Minibinder variants against bacterial GlmU

This site on the bacterial bifunctional protein GlmU is built from loops in which aromatic rings, prolines and aliphatic side chains lie among glutamines, an aspartate and an arginine. A binder has to cover the nonpolar surface while leaving the polar groups with either a partner or access to water.

Target sequence: MAADSITALVLAAGKGVRMKSDLPKVLHPILGRPMVRYVIDTVRSVGADPVHVVVGFGKDRLIEALRDDGALFVEQLEQLGTGHAAQCFARACPTPPAHLLVVCGDTPLLSRDTLRTMVETHLRERPACTMMTLDMAEPGGYGRILRDRDGNVTEIREAKDCSDDQKKIREVNLAIYLFDGPALYERLFKLTNRNNQKEYYLTDVVGMLTADGKRVLAIKERDERSTLGINSRADLAMVGDILRRQVLERHMAAGVTILDPGQTWIEPGVKIGAETVIWPGTTLTGTTAIGSRAIIGPQTMISDSNIGDAAVVRFSVVDRTTVRSGTSLPPFTNNSGNEPA

Starting minibinder, 92 residues: GMTLNEIMEELYEEFGEEIEEILEEYGLEQFANSPRNLAIMLAYVLEEGGGFAEVAKRILERYDELLDEVEDPNDPDAQYIRRLIRYFLERV

Structure prediction before any mutation:
């Protein structure tokens, strides 16, 4: 039990300069939910507990925004790299966790399935590190994964240090790691900042592990979209649209008819029963729960409400109330937190 | 070919009194402000099955015919409107 325990470290200390905002980057909402919440939910879905969030810029706002989440916080007051963030964690938590999962707080599309595979492989194989990789058509400035003849990871090579043959390698590092905690702690404070950025790189620990003959595994992510990081408001819009469509696809796969996905907004926390039909111009937000065989829309907004089976809600605004099963609301109803007149 | 707005104008020339009566009866005047929304409102009226259902059906049938003359057959709105209309016409 303790030997299978996974602690998560979510890196969220950066300012996000290209966002042009005083709000910490990871607090910008997507479909009504802060960006970092998607990442936290994903790491919890694969069994990580506790979750530590590394804070720096705007730490008070981030701590307040997550006050009811149950996350623990680690301060990184200077932006000295991903290895430094891990050092801050280790100073705050001197006893190494059995396993430490490290992810960035700005990747809200991180795949639960791929992360679950990573965790399952790590716990079964017990390597010193399991990392996530991707075959990228244009690897650009991403670090390349080097492997020996047997397919074992031997090094992560920064793009600038690659030979011409190594630059052709398409498998890149996504900077998502699951470490054996003791193995990480033995090497973490041996990191140097002797590089062009004068930062402590967590990727250098992987090189130390392979140099020491420790096993490093890689799990390949197949969907480039799941790896998108958000650095600008344009990225926010692009990732937000992908996430919106994923939410709609999930409902359609579960038996919900959505007549016009392009005119439909459904937040991630909304639940909808099978056989329900969603008409165009419909917005469903918050903790709304809709039963089976309901007809919702067109031109309808429902927030934080319970809609029963077979209910009909059209041309209406429904907020913080209950519509009983089988009820057909008159069109143009506006119920907001009170009983109908 | 015709733009979607020109198709909408043609529908109002042929069915203007009927369209106005339907929209007024159901309180939908403010929502029928585009070719796409007109199709949605008429589909809603057809699905409700009241006294205007047959008129809504006839208008949707004509709308579908006029879409054969649309300027850009690959226009996303034109494709959407055709699929919507045919979906509801086949159900009734």
């Amino acid at each position: 039990m303790a030997a299978d325990s996974i602690t998560a470290l979510v890196l969220a200390a950066g300012k996000g300069v290209r966002m042009k905002s005083d709000l910490p980057k990871v607090l910008h909402p997507i479909l009504g939910r802060p960006m970092v919440r998607y990442v936290i939910d994903t790491v919890r879905s694969v069994g990580a507990d506790p979750v530590h969030v590394v804070v720096g810029f705007g730490k008070d706002r981030l701590i307040e925004a997550l006050r009811d989440d149950g996350a623990l916080f680690v301060e990184q007051l200077e932006q000295l790299g991903t290895g430094h963030a891990a050092q801050c964690f280790a100073r705050a938590c001197p006893t190494p966790p059995a396993h430490l999962l490290v992810v960035c707080g700005d990747t809200p599309l991180l795949s639960r399935d791929t992360l679950r595979t990573m965790v399952e492989t790590h716990l079964r194989e017990r390597p010193a590190c399991t990392m996530m990789t991707l075959d990228m058509a244009e690897p650009g400035g991403y670090g390349r994964i080097l492997r020996d003849r047997d397919g074992n990871v031997t090094e992560i090579r920064e793009a600038k240090d690659c030979s011409d043959d190594q630059k052709k390698i398409r498998e890149v590092n996504l900077a998502i790691y699951l470490f054996d905690g003791p193995a990480l702690y033995e090497r973490l404070f041996k990191l140097t900042n002797r590089n062009n950025q004068k930062e402590y790189y967590l990727t250098d620990v992987v090189g130390m592990l392979t140099a020491d003959g420790k096993r490093v595994l890689a799990i390949k992510e197949r969907d480039e979209r799941s790896t998108l990081g958000i650095n600008s408001r344009a990225d926010l819009a692009m990732v937000g649209d992908i996430l919106r469509r994923q939410v709609l696809e999930r409902h359609m796969a579960a038996g919900v008819t959505i007549l016009d996905p392009g005119q439909t907004w459904i937040e991630p926390g909304v639940k909808i029963g099978a056989e329900t039909v969603i008409w165009p111009g419909t917005t469903l937000t918050g903790t709304t729960a809709i039963g089976s065989r309901a007809i919702i829309g067109p031109q309808t907004m429902i927030s934080d409400s319970n809609i029963g089976d077979a209910a009909v809600v059209r041309f209406s605004v429904v907020d913080r109330t209950t519509v009983r099963s089988g009820t057909s609301l008159p069109p143009f109803t506006n119920n907001s937190g009170n009983e109908p007149a | 070919g015709m733009t979607l707005n020109e198709i909408m104008e043609e529908l109002y020339e042929e069915f203007g009194e009927e369209i106005e009566e339907i929209l007024e009866e159901y309180g939908l005047e403010q929502f029928a402000n585009s070719p796409r929304n007109l199709a949605i409102m008429l589909a809603y009226v057809l699905e409700e099955g009241g006294g205007f259902a047959e008129v809504a059906k006839r208008i949707l049938e004509r709308y579908d015919e006029l879409l054969d003359e649309v300027e850009d057959p690959n226009d996303p709105d034109a494709q959407y409107i055709r699929r919507l209309i045919r979906y509801f016409l086949e159900r009734v």

All structures and outcomes described here are computed from models of the binding interface, and none is measured.

In the starting design, binder helix 2 lies across target Trp279, Pro280, Pro298 and Phe315, and makes salt bridges to target Asp260 and Arg314. The preceding binder loop meets target Gln299, Phe315 and Phe332, while helix 4 covers target Leu259 and reaches Asp260 and Trp279. Every mutation is in the binder. Each round is built on and compared with the baseline, meaning the best design so far.

Round 1. Phe31 to His with Glu48 to Asp is predicted to be damaging, and the start remains the baseline. Loop residue Phe31 rests against target Gln299, Phe315 and Phe332, and Glu48 on helix 2 pairs with target Arg314. The variant cannot be placed reliably, so its contacts are unknown. A more polar ring may suit the target phenylalanines less well, and a shorter acid may struggle to reach the arginine, but the effects cannot be separated.

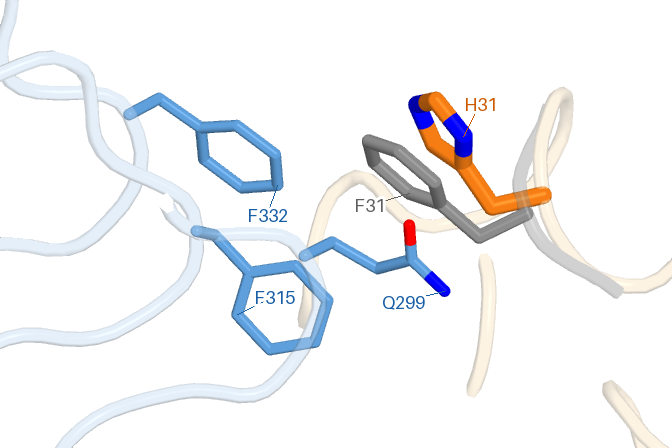
Phe31 to His, overlaid on the baseline pose near target Gln299, Phe315 and Phe332, with the old side chain gray, the new one orange and target residues blue. In every panel, a dashed line is a polar contact in that particular model; the text follows the consensus of the predictions, so the two can differ.

Round 2. With Tyr26 to Gln, Phe31 to Leu and Glu48 to Tyr, predicted affinity falls, and the set is dropped. Tyr26 on helix 1 only grazes target Phe332. The other mutations remove the ring beside target Phe315 and Phe332 and the charge that pairs with target Arg314. Either loss could matter, though there is no dependable model of the new interface.

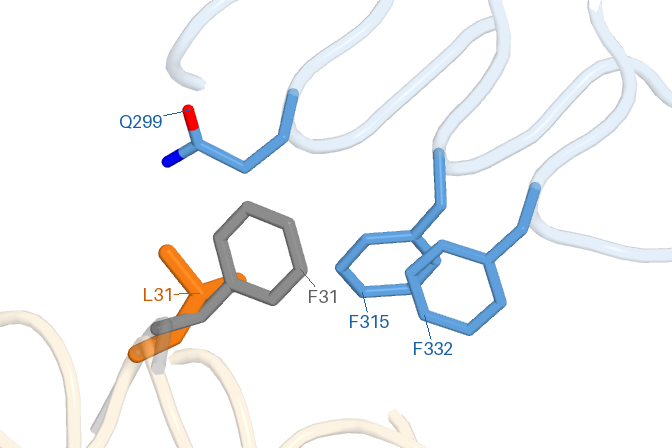
Phe31 to Leu, overlaid on the baseline pose, with target Gln299, Phe315 and Phe332.

Round 3. Glu47 to Lys, alone, is predicted to be damaging and is not kept. Glu47 on helix 2 lies against target Trp279; where the lysine variant sits is uncertain. Both side chains offer methylene groups to a ring, so charge reversal is a plausible cause, perhaps through repulsion from target Arg314.

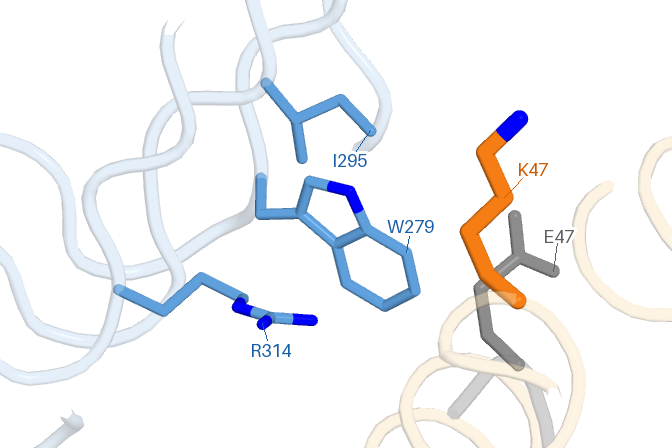
Glu47 to Lys, with target Trp279, Ile295 and Arg314.

Round 4. Arg36 to Leu, Asn37 to Leu and Tyr44 to Ile, all on helix 2, lower predicted affinity, leaving the baseline unchanged. Arg36 forms a salt bridge with target Asp260, Asn37 brushes target Gln299, and Tyr44 spans target Trp279, Arg314 and Phe315. Aliphatic replacements supply neither the charge nor the broad ring. With no trustworthy pose for the variant, the cost cannot be assigned to any one mutation.

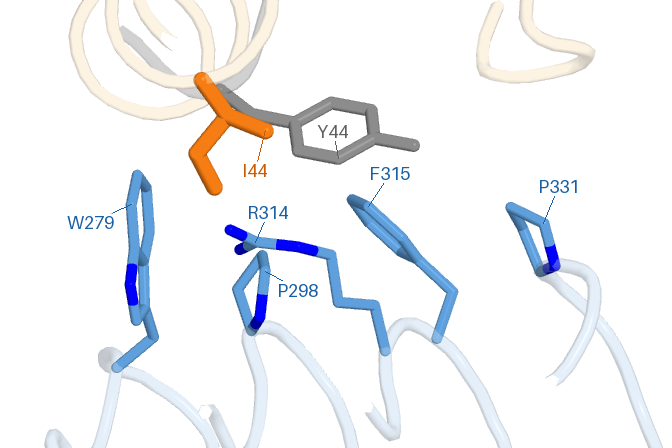
Tyr44 to Ile, overlaid on the baseline pose, with target Trp279, Pro298, Arg314, Phe315 and Pro331.

Round 5. Gly27 to Phe with Ile40 to Thr is predicted to be advantageous, and both enter the baseline. In the binder loop, glycine hardly reaches target Phe332, whereas phenylalanine packs against it. On helix 2, Thr40 keeps the isoleucine's contact with target Pro280 but gives up Pro298, and binder Asn37 gains a hydrogen bond to target Gln263. Added aromatic contact and the new hydrogen bond may both help, but this round does not isolate either mutation.

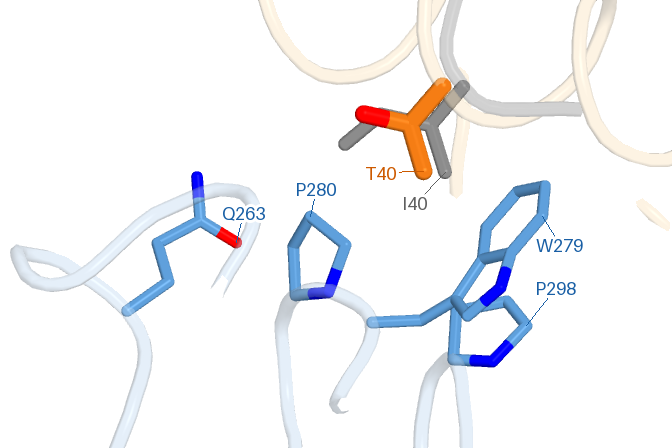
Ile40 to Thr, with target Gln263, Trp279, Pro280 and Pro298.

Round 6. Ala43 to Met is predicted to be tolerated, with essentially no change, so the baseline keeps alanine. Either side chain contacts target Trp279 from helix 2, but the variant loses the hydrogen bond between binder Asn37 and target Gln263. Any benefit from a longer nonpolar side chain may be offset by that loss.

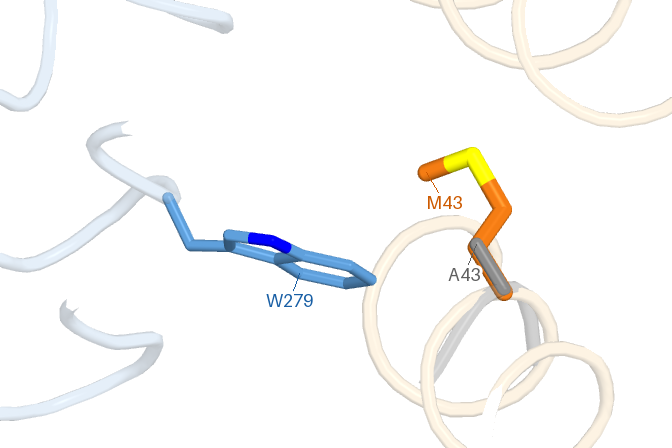
Ala43 to Met, beside target Trp279.

Round 7. With Asn33 to Phe, Thr40 to Ile and Tyr80 to Ala, predicted affinity rises, and all three are carried forward. Loop position 33 has no consistent target contact before or after. Ile40 reaches target Pro298 as well as Pro280, while alanine at position 80 on helix 4 gives up most of the tyrosine's contact with target Asp260. Elsewhere, binder Arg36 now meets target Gln263, and binder Tyr87 meets target Thr257. Removing bulk beside the aspartate may let the helices settle better, although the gain belongs to the set as a whole.

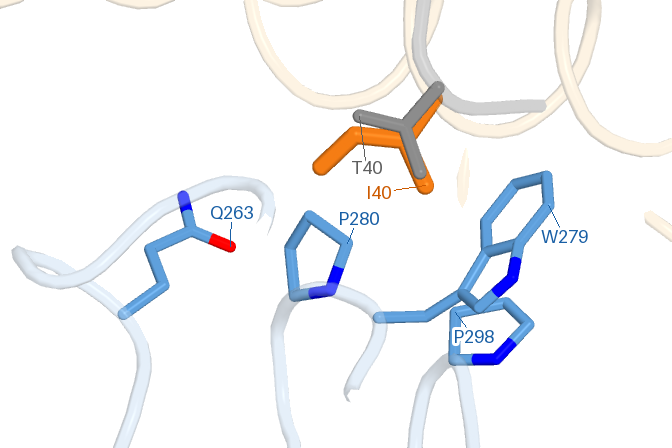
Thr40 to Ile, with target Gln263, Trp279, Pro280 and Pro298.

Round 8. Phe31 to Ala, Glu47 to Ile and Tyr87 to Phe are together predicted to be severely damaging, and none is kept. They remove the loop ring that meets target Gln299, Phe315 and Phe332, the acid beside target Trp279, and the hydroxyl of the helix 4 tyrosine that lies on target Thr257 and Leu259. Losing the loop ring is a reasonable suspect, but the variant has no well-defined placement from which to judge.

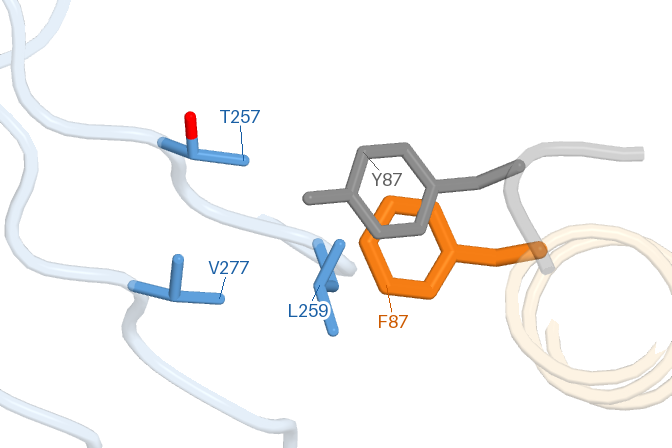
Tyr87 to Phe, with target Thr257, Leu259 and Val277.

Round 9. Ile40 to Thr, now on its own, is predicted to be advantageous and joins the baseline. In this background, threonine retains contact with both target Pro280 and Pro298. Binder Leu84 shifts from target Leu259 to Pro280, and binder Glu48 loses its salt bridge to target Arg314, which suggests that bridge is dispensable here. The smaller side chain may fit the prolines more comfortably. The result also implies that the gain in round 7 comes from its other mutations.

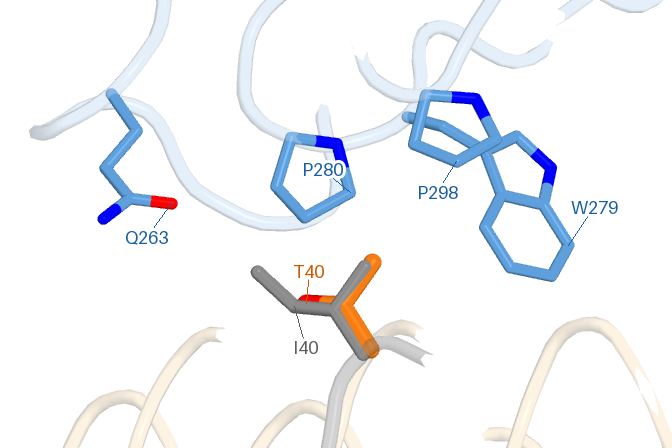
Ile40 to Thr, shown among target Gln263, Trp279, Pro280 and Pro298.

Round 10. Thr40 to Phe makes predicted affinity fall sharply, so threonine stays. Phenylalanine touches target Pro280 but not Pro298, and binder Leu84 moves back from target Pro280 to Leu259. With threonine ahead of isoleucine and phenylalanine far behind threonine, the likely reading is that space over the prolines is limited.

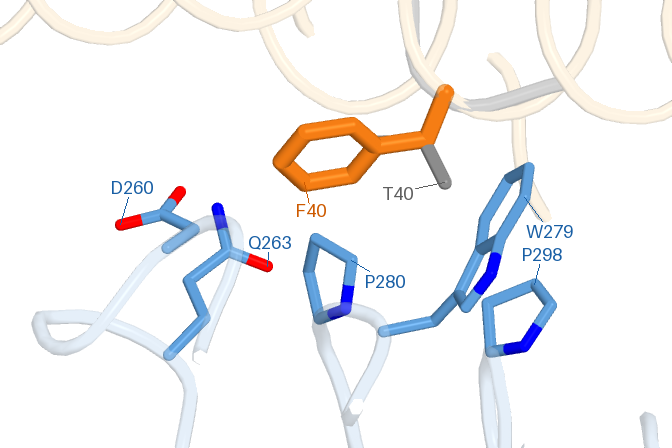
Thr40 to Phe, with target Asp260, Gln263, Trp279, Pro280 and Pro298.

Round 11. Met41 to Phe is predicted to be strongly damaging and is set aside. Methionine on helix 2 lies against target Phe315, whereas phenylalanine finds no stable partner on the target. The binder loop suffers too: Phe27 loses target Phe332, Leu28 loses target Phe315, and Phe31 loses target Gln299. A rigid ring apparently cannot occupy the flexible methionine's space without displacing that loop.

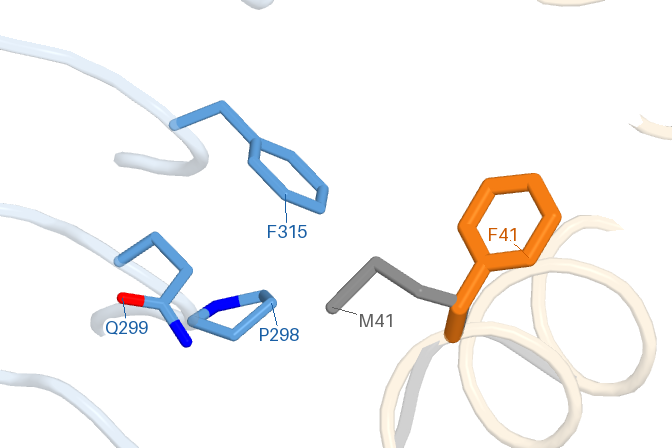
Met41 to Phe, with target Pro298, Gln299 and Phe315.

Round 12. Tyr44 to Arg brings a large fall in predicted affinity, and the baseline stands. Tyrosine lies against target Trp279, Arg314 and Phe315, while the arginine variant yields no reliable bound arrangement. The mutation removes a ring from an aromatic patch and introduces positive charge near a target arginine, either of which could explain the result.

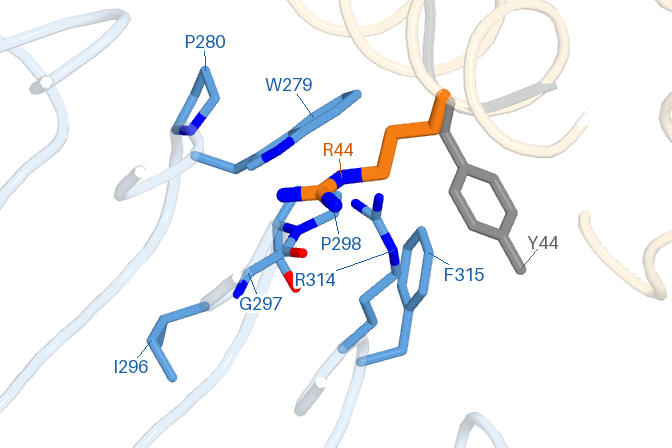
Tyr44 to Arg, overlaid on the baseline pose, with target residues including Trp279, Pro298, Arg314 and Phe315.

Round 13. Leu28 to Ile with Leu84 to Phe is predicted to be tolerated, ranking about level, and the pair is not adopted. Loop position 28 stays on target Phe315. On helix 4, Phe84 keeps the leucine's contact with target Pro280 and extends to Leu259 and Trp279. The contacts do not explain why this wider coverage brings no net gain.

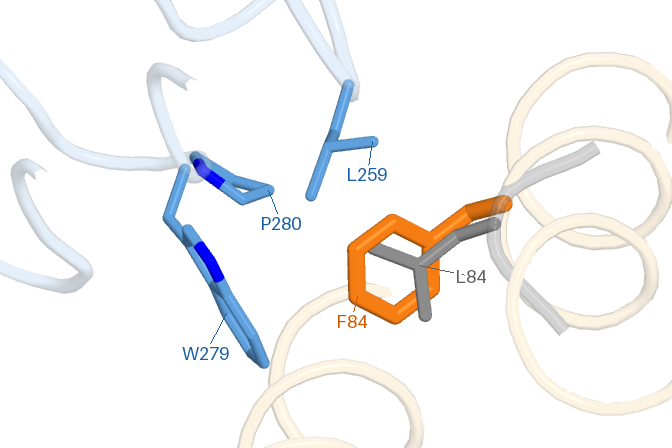
Leu84 to Phe, with target Leu259, Trp279 and Pro280.

Round 14. With Arg36 to Lys and Tyr87 to Ile, predicted affinity falls steeply, and neither is retained. Lysine preserves both the salt bridge to target Asp260 and the contact with target Gln263. Isoleucine loses target Thr257 and only skims Leu259. This points to the missing reach of the tyrosine ring, though a cost from lysine cannot be excluded.

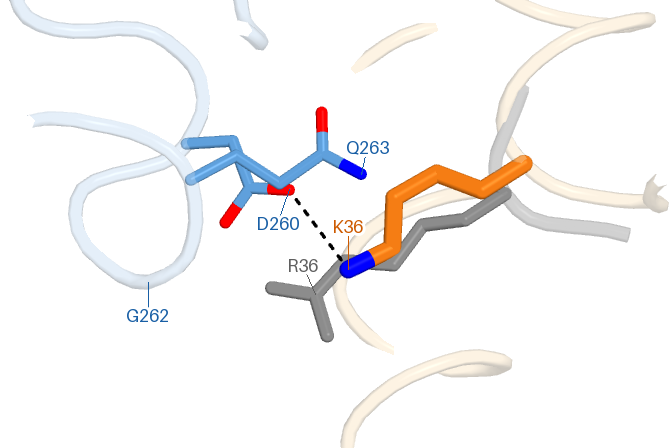
Arg36 to Lys, with target Asp260, Gly262 and Gln263.

Round 15. Ala80 to Asn is predicted to be damaging, so alanine remains. Asparagine presses against target Asp260, which alanine scarcely touches. It may crowd the aspartate or displace water without adequate compensation. That reading agrees with round 7, where removing Tyr80 is part of a favorable set.

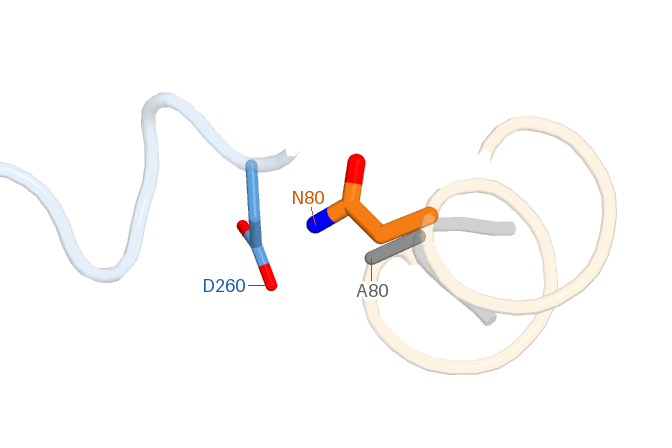
Ala80 to Asn, beside target Asp260.

The best design overall is the baseline from round 9, whose predicted interface is confidently modelled and ranks far above the start. It carries Gly27 to Phe, Asn33 to Phe, Ile40 to Thr and Tyr80 to Ala.

Final sequence: GMTLNEIMEELYEEFGEEIEEILEEYFLEQFAFSPRNLATMLAYVLEEGGGFAEVAKRILERYDELLDEVEDPNDPDAQAIRRLIRYFLERV

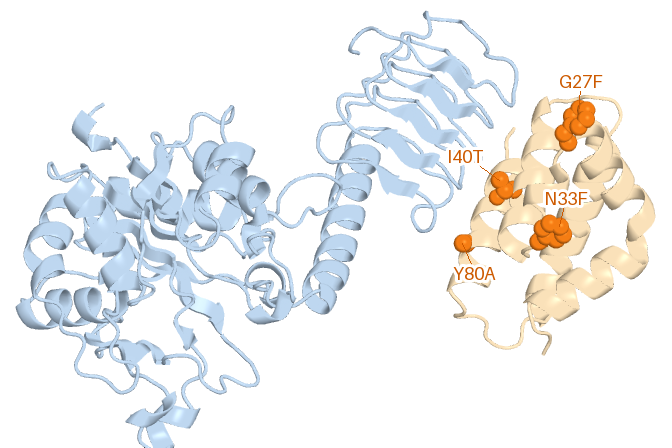
The whole final complex, with the target pale blue, the binder pale orange and side chains that differ from the start as orange spheres.

The predictions favor a binder that covers the target's exposed rings while keeping tight positions small. On helix 2, that means tyrosine at 44 across target Trp279, Arg314 and Phe315, flexible methionine at 41 against target Phe315, and compact threonine at 40 over target Pro280 and Pro298. Glutamate is preferred to lysine at 47, and position 43 accepts alanine or methionine. On helix 4, alanine at 80 is favored beside target Asp260.

Support for the flanking contacts is less direct, because it comes from combined mutations. It favors phenylalanines at binder positions 27 and 31 around target Phe332, arginine at 36 paired with target Asp260, and tyrosine at 87 over target Thr257 and Leu259. Binder positions 28 and 84 tolerate the nonpolar pair tried, and binder Phe88 contacts target Leu259 and Trp279 but is untested. The predictions disfavor phenylalanine at 40 or 41, a positive charge at 44 or 47, and asparagine at 80, and they do not reward added contact for its own sake.